# Fitting an antibody to a Fusobacterium YopX domain

A phenylalanine in a target loop, surrounded by side chains from both antibody chains, is the landmark of this site. It belongs to a YopX protein domain-containing protein from Fusobacterium, and the surface around it is rich in acidic residues.

Target sequence: MSFEVITVGIFKGSSYVITHIDDGRYNWYCGYVEVPKNHIYFEQHYDDINDIECHGGLTYSGYRFRDGAYYIGFDTNHFDSEPCNNVVFVENECLNIIDQLIKLNN

Starting antibody Fv: VH: EVQLVQSGAEVKKPGESLKISCKGSGYRFYVSFLAWVRQMPGKGLEWMGMIDSYTSGTRYSPSFQGQVTISADKSITTAYLQWSSLKASDTAMYYCARFKSSSRYVLGYWGQGTLVTVSS VL: DIVMTQTPLSSPVTLGQPASISCRSSQSLVDSDGDNMLSWLQQRPGQPPRLLIYKASRRFSGVPDRFSGSGAGTDFTLKISRVEAEDVGVYYCMQSKEFPHTFGGGTKVEIK

This is the structural model for those sequences.
Amino acid sequence: MSFEVITVGIFKGSSYVITHIDDGRYNWYCGYVEVPKNHIYFEQHYDDINDIECHGGLTYSGYRFRDGAYYIGFDTNHFDSEPCNNVVFVENECLNIIDQLIKLNN
Amino acid sequence: EVQLVQSGAEVKKPGESLKISCKGSGYRFYVSFLAWVRQMPGKGLEWMGMIDSYTSGTRYSPSFQGQVTISADKSITTAYLQWSSLKASDTAMYYCARFKSSSRYVLGYWGQGTLVTVSS
Amino acid sequence: DIVMTQTPLSSPVTLGQPASISCRSSQSLVDSDGDNMLSWLQQRPGQPPRLLIYKASRRFSGVPDRFSGSGAGTDFTLKISRVEAEDVGVYYCMQSKEFPHTFGGGTKVEIK
Repeated sequence: MSFEVITVGIFKGSSYVITHIDDGRYNWYCGYVEVPKNHIYFEQHYDDINDIECHGGLTYSGYRFRDGAYYIGFDTNHFDSEPCNNVVFVENECLNIIDQLIKLNN
Repeated sequence: EVQLVQSGAEVKKPGESLKISCKGSGYRFYVSFLAWVRQMPGKGLEWMGMIDSYTSGTRYSPSFQGQVTISADKSITTAYLQWSSLKASDTAMYYCARFKSSSRYVLGYWGQGTLVTVSS
Repeated sequence: DIVMTQTPLSSPVTLGQPASISCRSSQSLVDSDGDNMLSWLQQRPGQPPRLLIYKASRRFSGVPDRFSGSGAGTDFTLKISRVEAEDVGVYYCMQSKEFPHTFGGGTKVEIK
């Protein structure tokens, strides 16, 4: 099993991270978007986050990548995901999540 | 807000084709998985299959594989359920439903239903 | 296919009293993340189904707190703490642990 950070980026002041996972048989990507401390979804479990949309649904919430930083995330490990299983698609979804978080904070 | 608006009721004869629709609004259509559910008169719910509206990939219940076609047109935010040759036993209410945006495989939002009546 | 069995078939209840509905699955509904992939739906007369409970015990947005779900593995329960007139309808459990997703046969709740 290997885990690799492919992309670290900032969009509209928000951090995002893309990772690639290879378990020897299958591989997929994960996209992670930082939730600011002043956001209503800071420290919320992804099951309780009903107003953020991403392909395949949110599958991660937790502290990760640096001390005190909280992220929500999704992955391309779902049915019929081959067309979405690439960094370009995942990055675009991260940017879309960031836009949605910003809208909810206004 | 999320809305799924289905096409109107249909009265058909056996052997005719039919394509019913489910138009989504209030969300990014192409990021959602969408399912079709049958309810025969006086009966319970049956999961027919699903589609990823982005990829057009489908998964069918074995009972419905080869019996119907599920498709989508993301340019008009619409999913479809289609029969090439209707049978009287296809008389039922048909619902579309989309999954929750924050949890995988949880049917959070439902259309109003399309009644299909197939009789001689 | 995972078979979902609901009991009772019908539950006549006095207004303001509790109701309890059981759902059993032929296989465990625990997924690889440890979540119980069991939902409860309500279908009021003449209306489409609506989601009440997901992942066995999580209430969906806008669902009153008189609805609660419990259970794990293969045994699940929906409880309505104080039945109101608007709670009349058919309740379905549904598993989404594996394809095809499958429903229970339904439980009709009615006021006696």

All structures and binding effects described here are computed, not measured. Antibody residues carry HC (heavy chain) or LC (light chain), and residues without a prefix are the target's. Numbering runs sequentially along each chain, without an antibody numbering scheme. Each design is built on and compared with the baseline, the best design so far.

## 1. HC V31H

HC V31H is predicted to bind more weakly than the start. The valine, in CDR-H1, rests against C54 and H55. Histidine is larger and more polar, but the altered complex cannot be modelled reliably, so the cause is unclear.

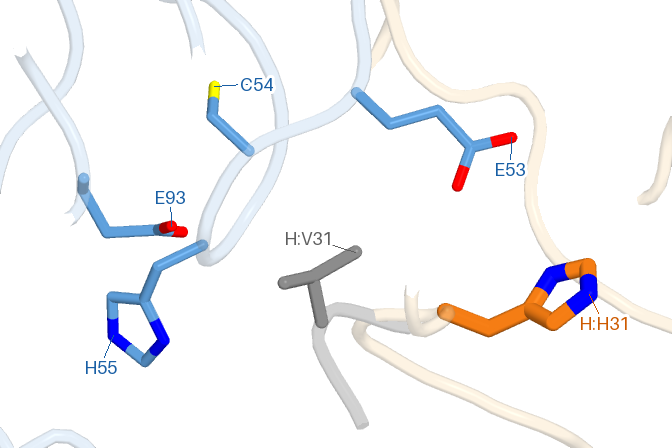
HC V31H near target E53, C54, H55 and E93, with the old side chain gray, the new one orange and target residues blue. Dashes in these pictures mark polar contacts in a single prediction; the text follows the consensus of the predictions, so the two can differ.

## 2. HC S103G

HC S103G leaves predicted binding about the same and is not kept. The CDR-H3 serine hydrogen-bonds to D47, whereas glycine pairs its backbone with that of L58. Next door, HC S102 swaps a hydrogen bond to N50 for one to the Y46 backbone. These trades may simply cancel.

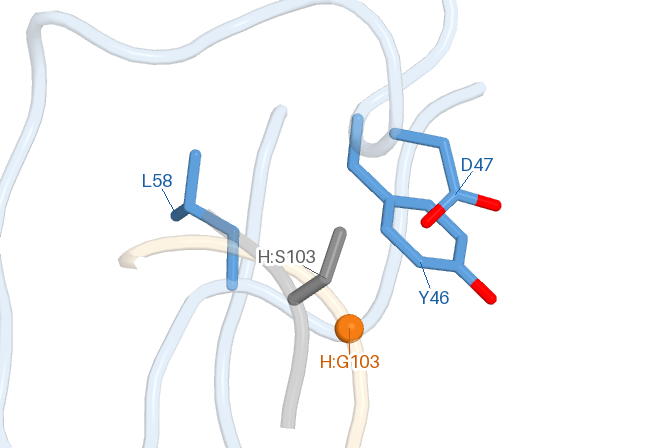
HC S103G near target Y46, D47 and L58.

## 3. LC K55I

With LC K55I, the modelled interaction gets weaker. The CDR-L2 lysine lies against D47 and forms a salt bridge with it. No dependable structure emerges for isoleucine, but losing a positive charge beside this acid is a plausible cost.

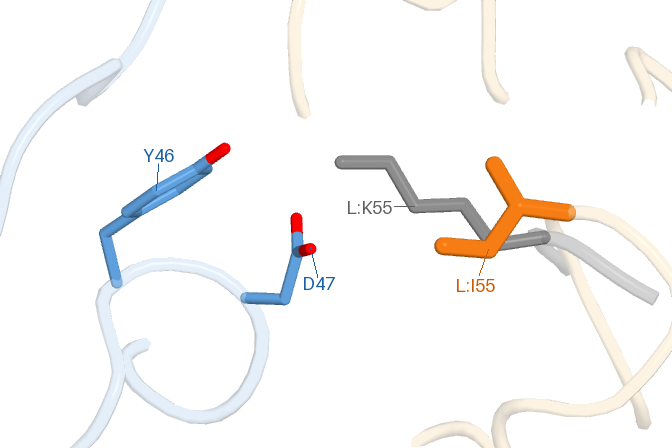
LC K55I near target Y46 and D47.

## 4. HC V31H/R98K

HC V31H/R98K is expected to reduce affinity. In the baseline, HC V31 touches C54 and H55, and HC R98 in CDR-H3 forms a salt bridge with E53. Lysine preserves the charge, but the new arrangement is too uncertain to show what either replacement does.

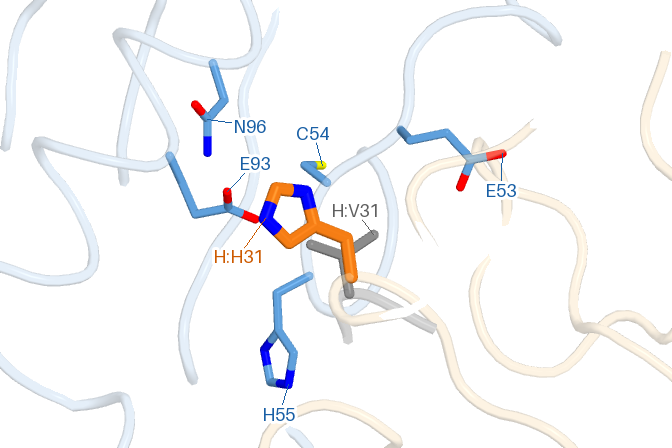
HC V31H near target E53, C54, H55, E93 and N96.

## 5. HC R28L

Predicted binding is weaker with HC R28L. This CDR-H1 arginine hydrogen-bonds with E53, lies against N96 and forms a salt bridge with E93. Leucine's side chain cannot make polar contacts, which may matter in this baseline, although its placement is unresolved.

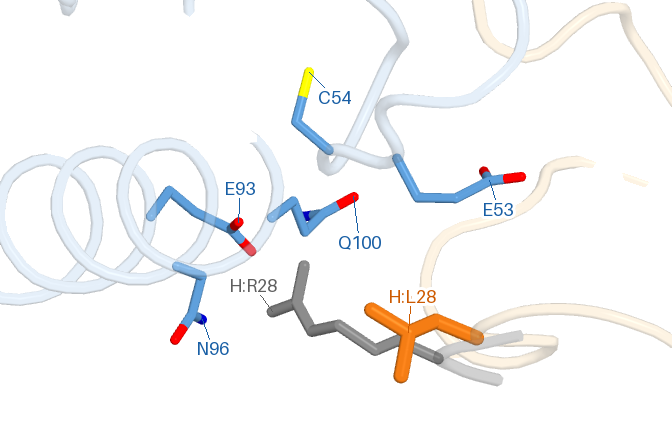
HC R28L near target E53, C54, E93, N96 and Q100.

## 6. HC Y27K/R28K/D52Q

HC Y27K/R28K/D52Q is predicted to bind far more weakly. Beforehand, HC Y27 only grazes E53, HC R28 engages E53, E93 and N96, and HC D52 in CDR-H2 hydrogen-bonds to H55. The new complex has no trustworthy geometry, and the loss cannot be assigned to any one change.

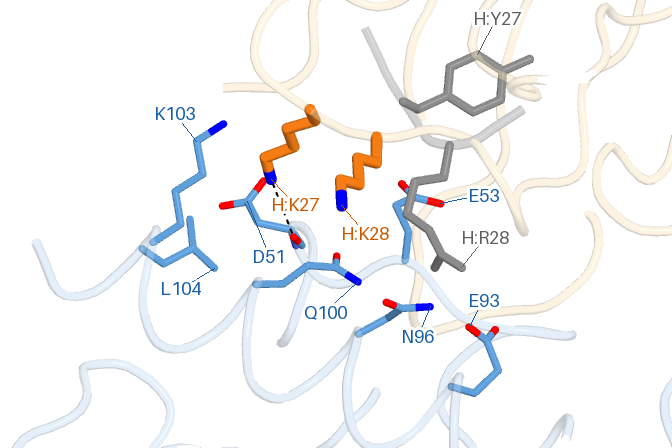
HC Y27K/R28K near target D51, E53, E93, N96 and Q100.

## 7. HC R98K/S103G

HC R98K/S103G is predicted to bind more tightly and replaces the start as the baseline. Lysine keeps the E53 salt bridge, while glycine again trades the D47 hydrogen bond for backbone pairing with L58. Because the glycine alone is neutral, the lysine appears to contribute, either by itself or in combination. Its contacts do not show why.

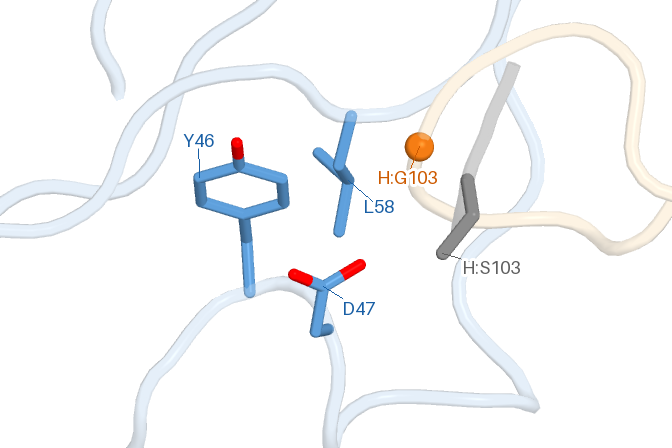
HC S103G near target Y46, D47 and L58.

## 8. HC G57D

HC G57D weakens the modelled interaction. The CDR-H2 glycine only brushes F79 and D80, whereas aspartate presses against D80. Bringing these negative charges together probably costs more than the added contact returns.

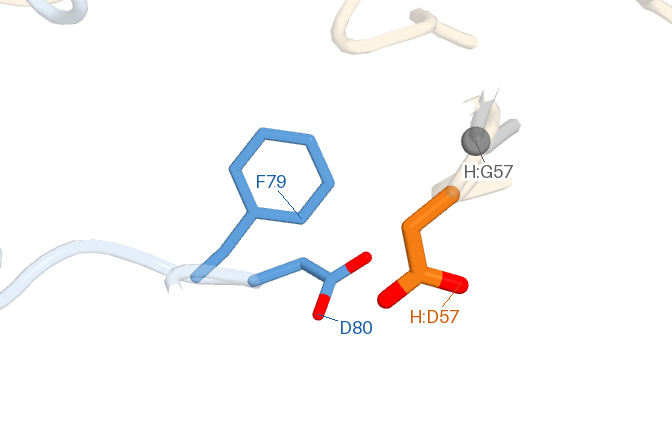
HC G57D near target F79 and D80.

## 9. HC R28L

On the current baseline, HC R28L is expected to enhance affinity, and it is carried forward. Arginine's E93 salt bridge and hydrogen bonds to E53 and N96 give way to leucine packing against E53 and Q100.

The same change loses in design 5, before HC R98K/S103G is present, so its effect depends on context. Salt bridges carry a cost in shed water, which may let packing compete, but the contacts do not explain the reversal.

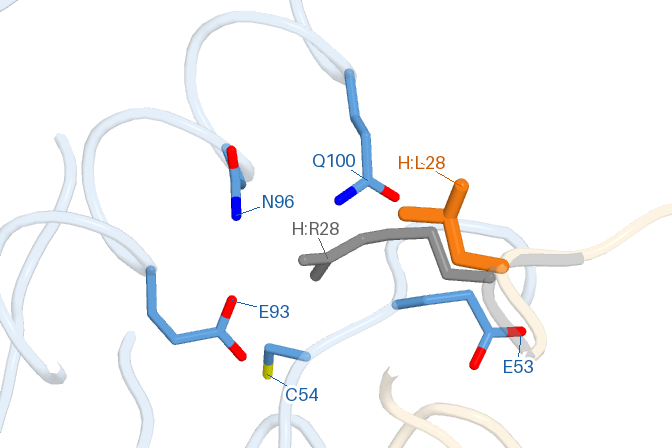
HC R28L near target E53, C54, E93, N96 and Q100.

## 10. HC S101L

Predicted binding is much weaker with HC S101L. The CDR-H3 serine hydrogen-bonds to the backbones of N50, I52 and L58. Leucine loses these bonds and retains only the packing against E53. A small hydroxyl side chain seems to suit this loop in a way that bulky hydrocarbon cannot.

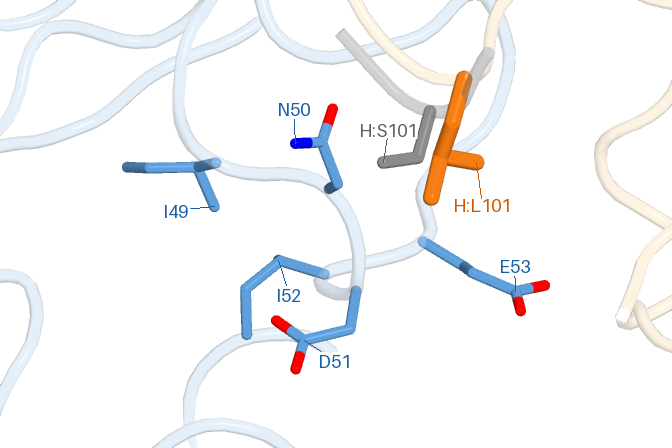
HC S101L near target I49, N50, D51, I52 and E53.

## 11. HC R104T

HC R104T is expected to reduce affinity sharply. From CDR-H3, arginine forms a salt bridge with D75, hydrogen-bonds to the N77 backbone and lies against T59 and H78. Threonine still touches H78 and bonds to the G56 backbone, but apparently lacks the reach and charge to compensate.

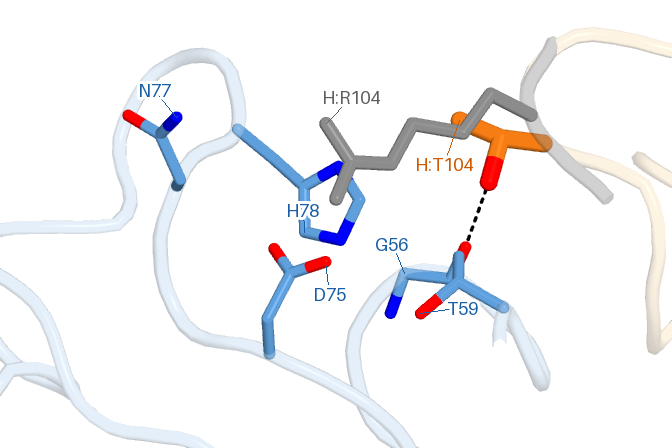
HC R104T near target G56, T59, D75, N77 and H78.

## 12. HC F33N

The modelled interaction gets far weaker with HC F33N. The CDR-H1 phenylalanine sits against H55, G56 and F79, the site's landmark. The variant cannot be placed with confidence, but a small polar amide is probably a poor substitute for that broad aromatic surface.

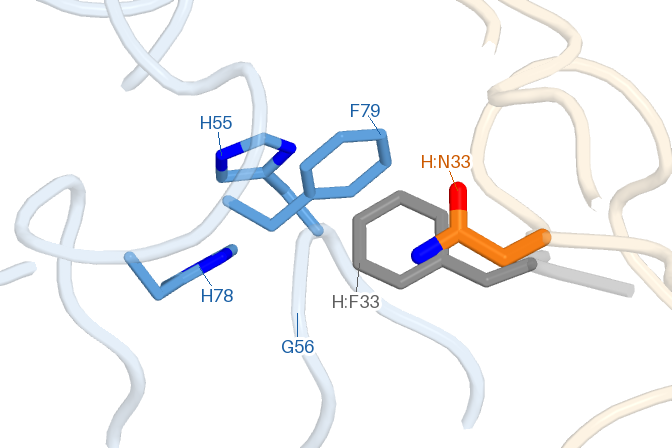
HC F33N near target H55, G56, H78 and F79.

## 13. HC D52L

HC D52L is predicted to bind much more weakly. The aspartate hydrogen-bonds to H55 and touches F79 and D80. Leucine would remove a like-charge pairing with D80, so the result suggests that the H55 bond or the compact polar shape matters more. No reliable structure is available to confirm this.

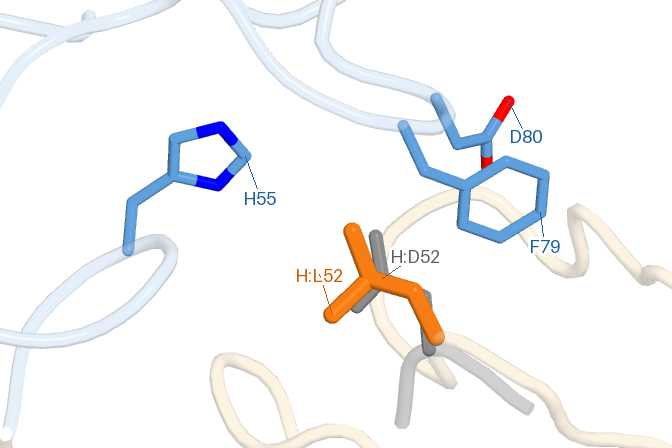
HC D52L near target H55, F79 and D80.

## 14. HC V31H

HC V31H now strengthens predicted binding and joins the baseline. Histidine keeps valine's contacts with E53 and C54 and extends to the helix bearing E93 and N96, hydrogen-bonding to E93.

In designs 1 and 4, the baseline has HC R28 paired with E93. Leucine at that position may leave the acid more available to histidine, though other baseline differences could also matter.

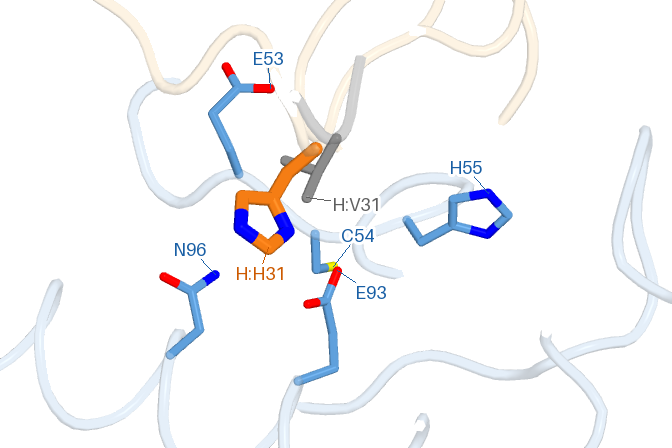
HC V31H near target E53, C54, H55, E93 and N96.

## 15. HC F29M/H31V/G103T

HC F29M/H31V/G103T is expected to reduce affinity greatly. Valine gives up the E93 hydrogen bond, and threonine exchanges backbone pairing with L58 for a bond to D47. HC position 29 makes no lasting target contact either way. The salt bridge from HC K98 to E53 also disappears, so several losses may share responsibility.

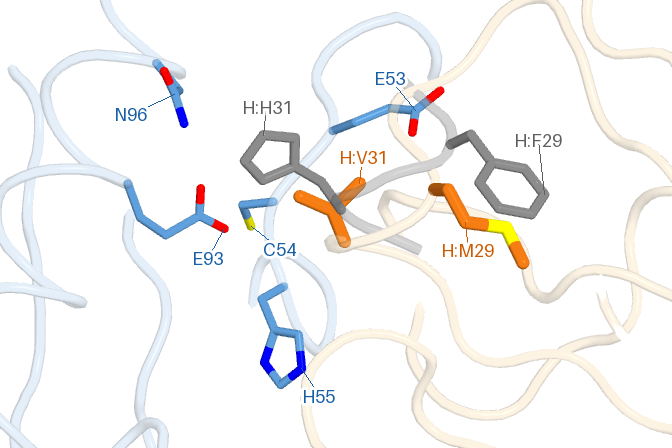
HC F29M/H31V near target E53, C54, H55, E93 and N96.

## 16. HC S53M

With HC S53M, predicted binding is essentially unchanged, and the baseline stands. Neither serine nor methionine at this CDR-H2 position touches the target consistently, which fits the neutral result.

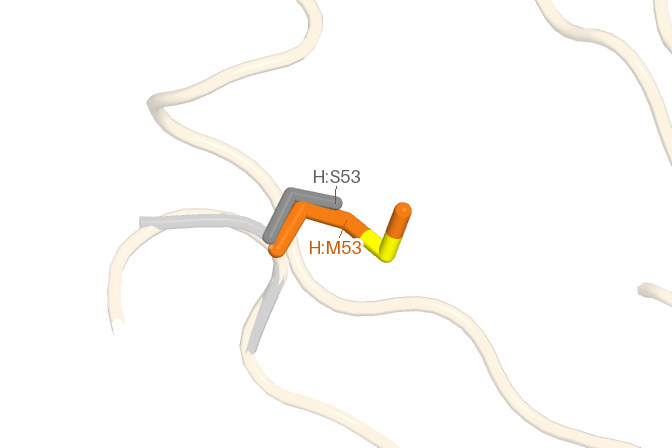
HC S53M, with no target residue close enough to draw.

## 17. HC L28R/Y30D/S53M

HC L28R/Y30D/S53M makes the modelled interaction stronger and becomes the baseline. Arginine gives up leucine's Q100 contact but regains the E93 salt bridge and hydrogen bonds to N96 and the E53 backbone. HC H31 shifts its packing to F89 while still bonding to E93, so the two side chains can share that acid. HC S32 gains a hydrogen bond to E53.

HC positions 30 and 53 have no persistent target contact before or after. They may act indirectly, and no single change can take the credit.

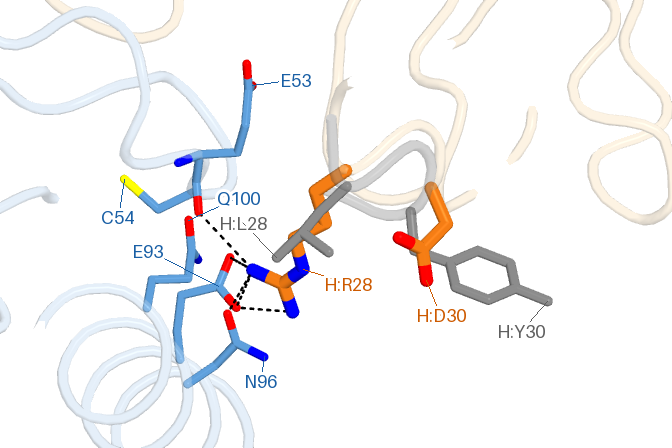
HC L28R/Y30D near target E53, C54, E93, N96 and Q100.

## 18. LC Y54G/R58K

LC Y54G/R58K is predicted to bind more weakly and is not kept. Glycine removes a framework tyrosine that rests on D47 and hydrogen-bonds to its backbone. In CDR-L2, lysine retains arginine's salt bridge with D48 but loses the one with D47. Either change could loosen the hold on D47.

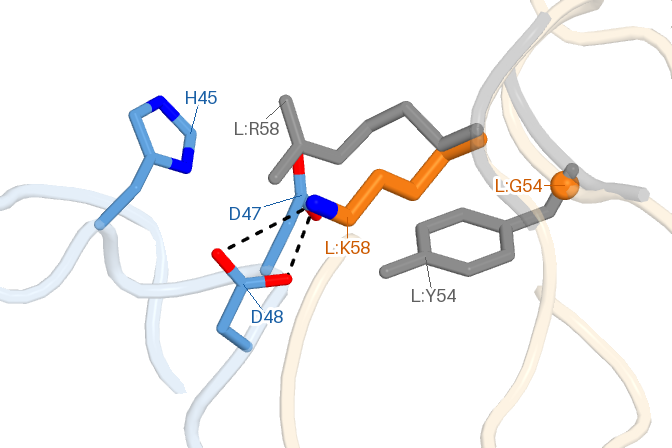
LC Y54G/R58K near target H45, D47 and D48.

## The final design

Design 17 is the best overall. It differs from the start by HC Y30D/V31H/S53M/R98K/S103G and is predicted to bind far more tightly, with a confidently modelled interface.

Final sequence: VH: EVQLVQSGAEVKKPGESLKISCKGSGYRFDHSFLAWVRQMPGKGLEWMGMIDMYTSGTRYSPSFQGQVTISADKSITTAYLQWSSLKASDTAMYYCAKFKSSGRYVLGYWGQGTLVTVSS VL: DIVMTQTPLSSPVTLGQPASISCRSSQSLVDSDGDNMLSWLQQRPGQPPRLLIYKASRRFSGVPDRFSGSGAGTDFTLKISRVEAEDVGVYYCMQSKEFPHTFGGGTKVEIK

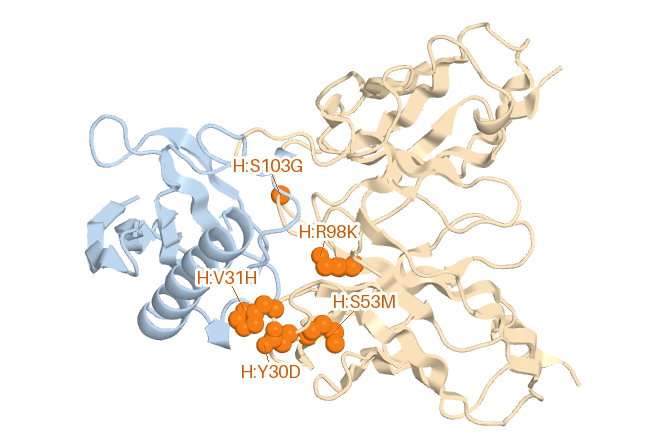
The whole final complex, with the target pale blue, the antibody pale orange and side chains that differ from the start as orange spheres.

## What this target wants from a binder

The predictions favor an aromatic ring at HC 33 against H55 and F79, and a compact hydrogen-bonding partner for H55 at HC 52. In CDR-H3, they favor a small polar residue at HC 101 for the target's loop backbone and a long, positive side chain at HC 104 for D75. The single replacement tried at each of these positions carries a large predicted cost.

The other acids are mostly met with positive charge: HC K98 at E53, and LC K55 and LC R58 around D47 and D48, supported by LC Y54. HC K98 is favored together with HC G103, whose backbone pairs with L58. Near E93, the preferred combination includes HC R28 and HC H31, but both choices depend on the surrounding sequence and deserve retesting whenever it changes.

The predictions argue against adding an acid at HC 57 beside D80, stripping away the partners of D47, or replacing the short polar side chains at HC 52 and HC 101 with bulky hydrophobic ones.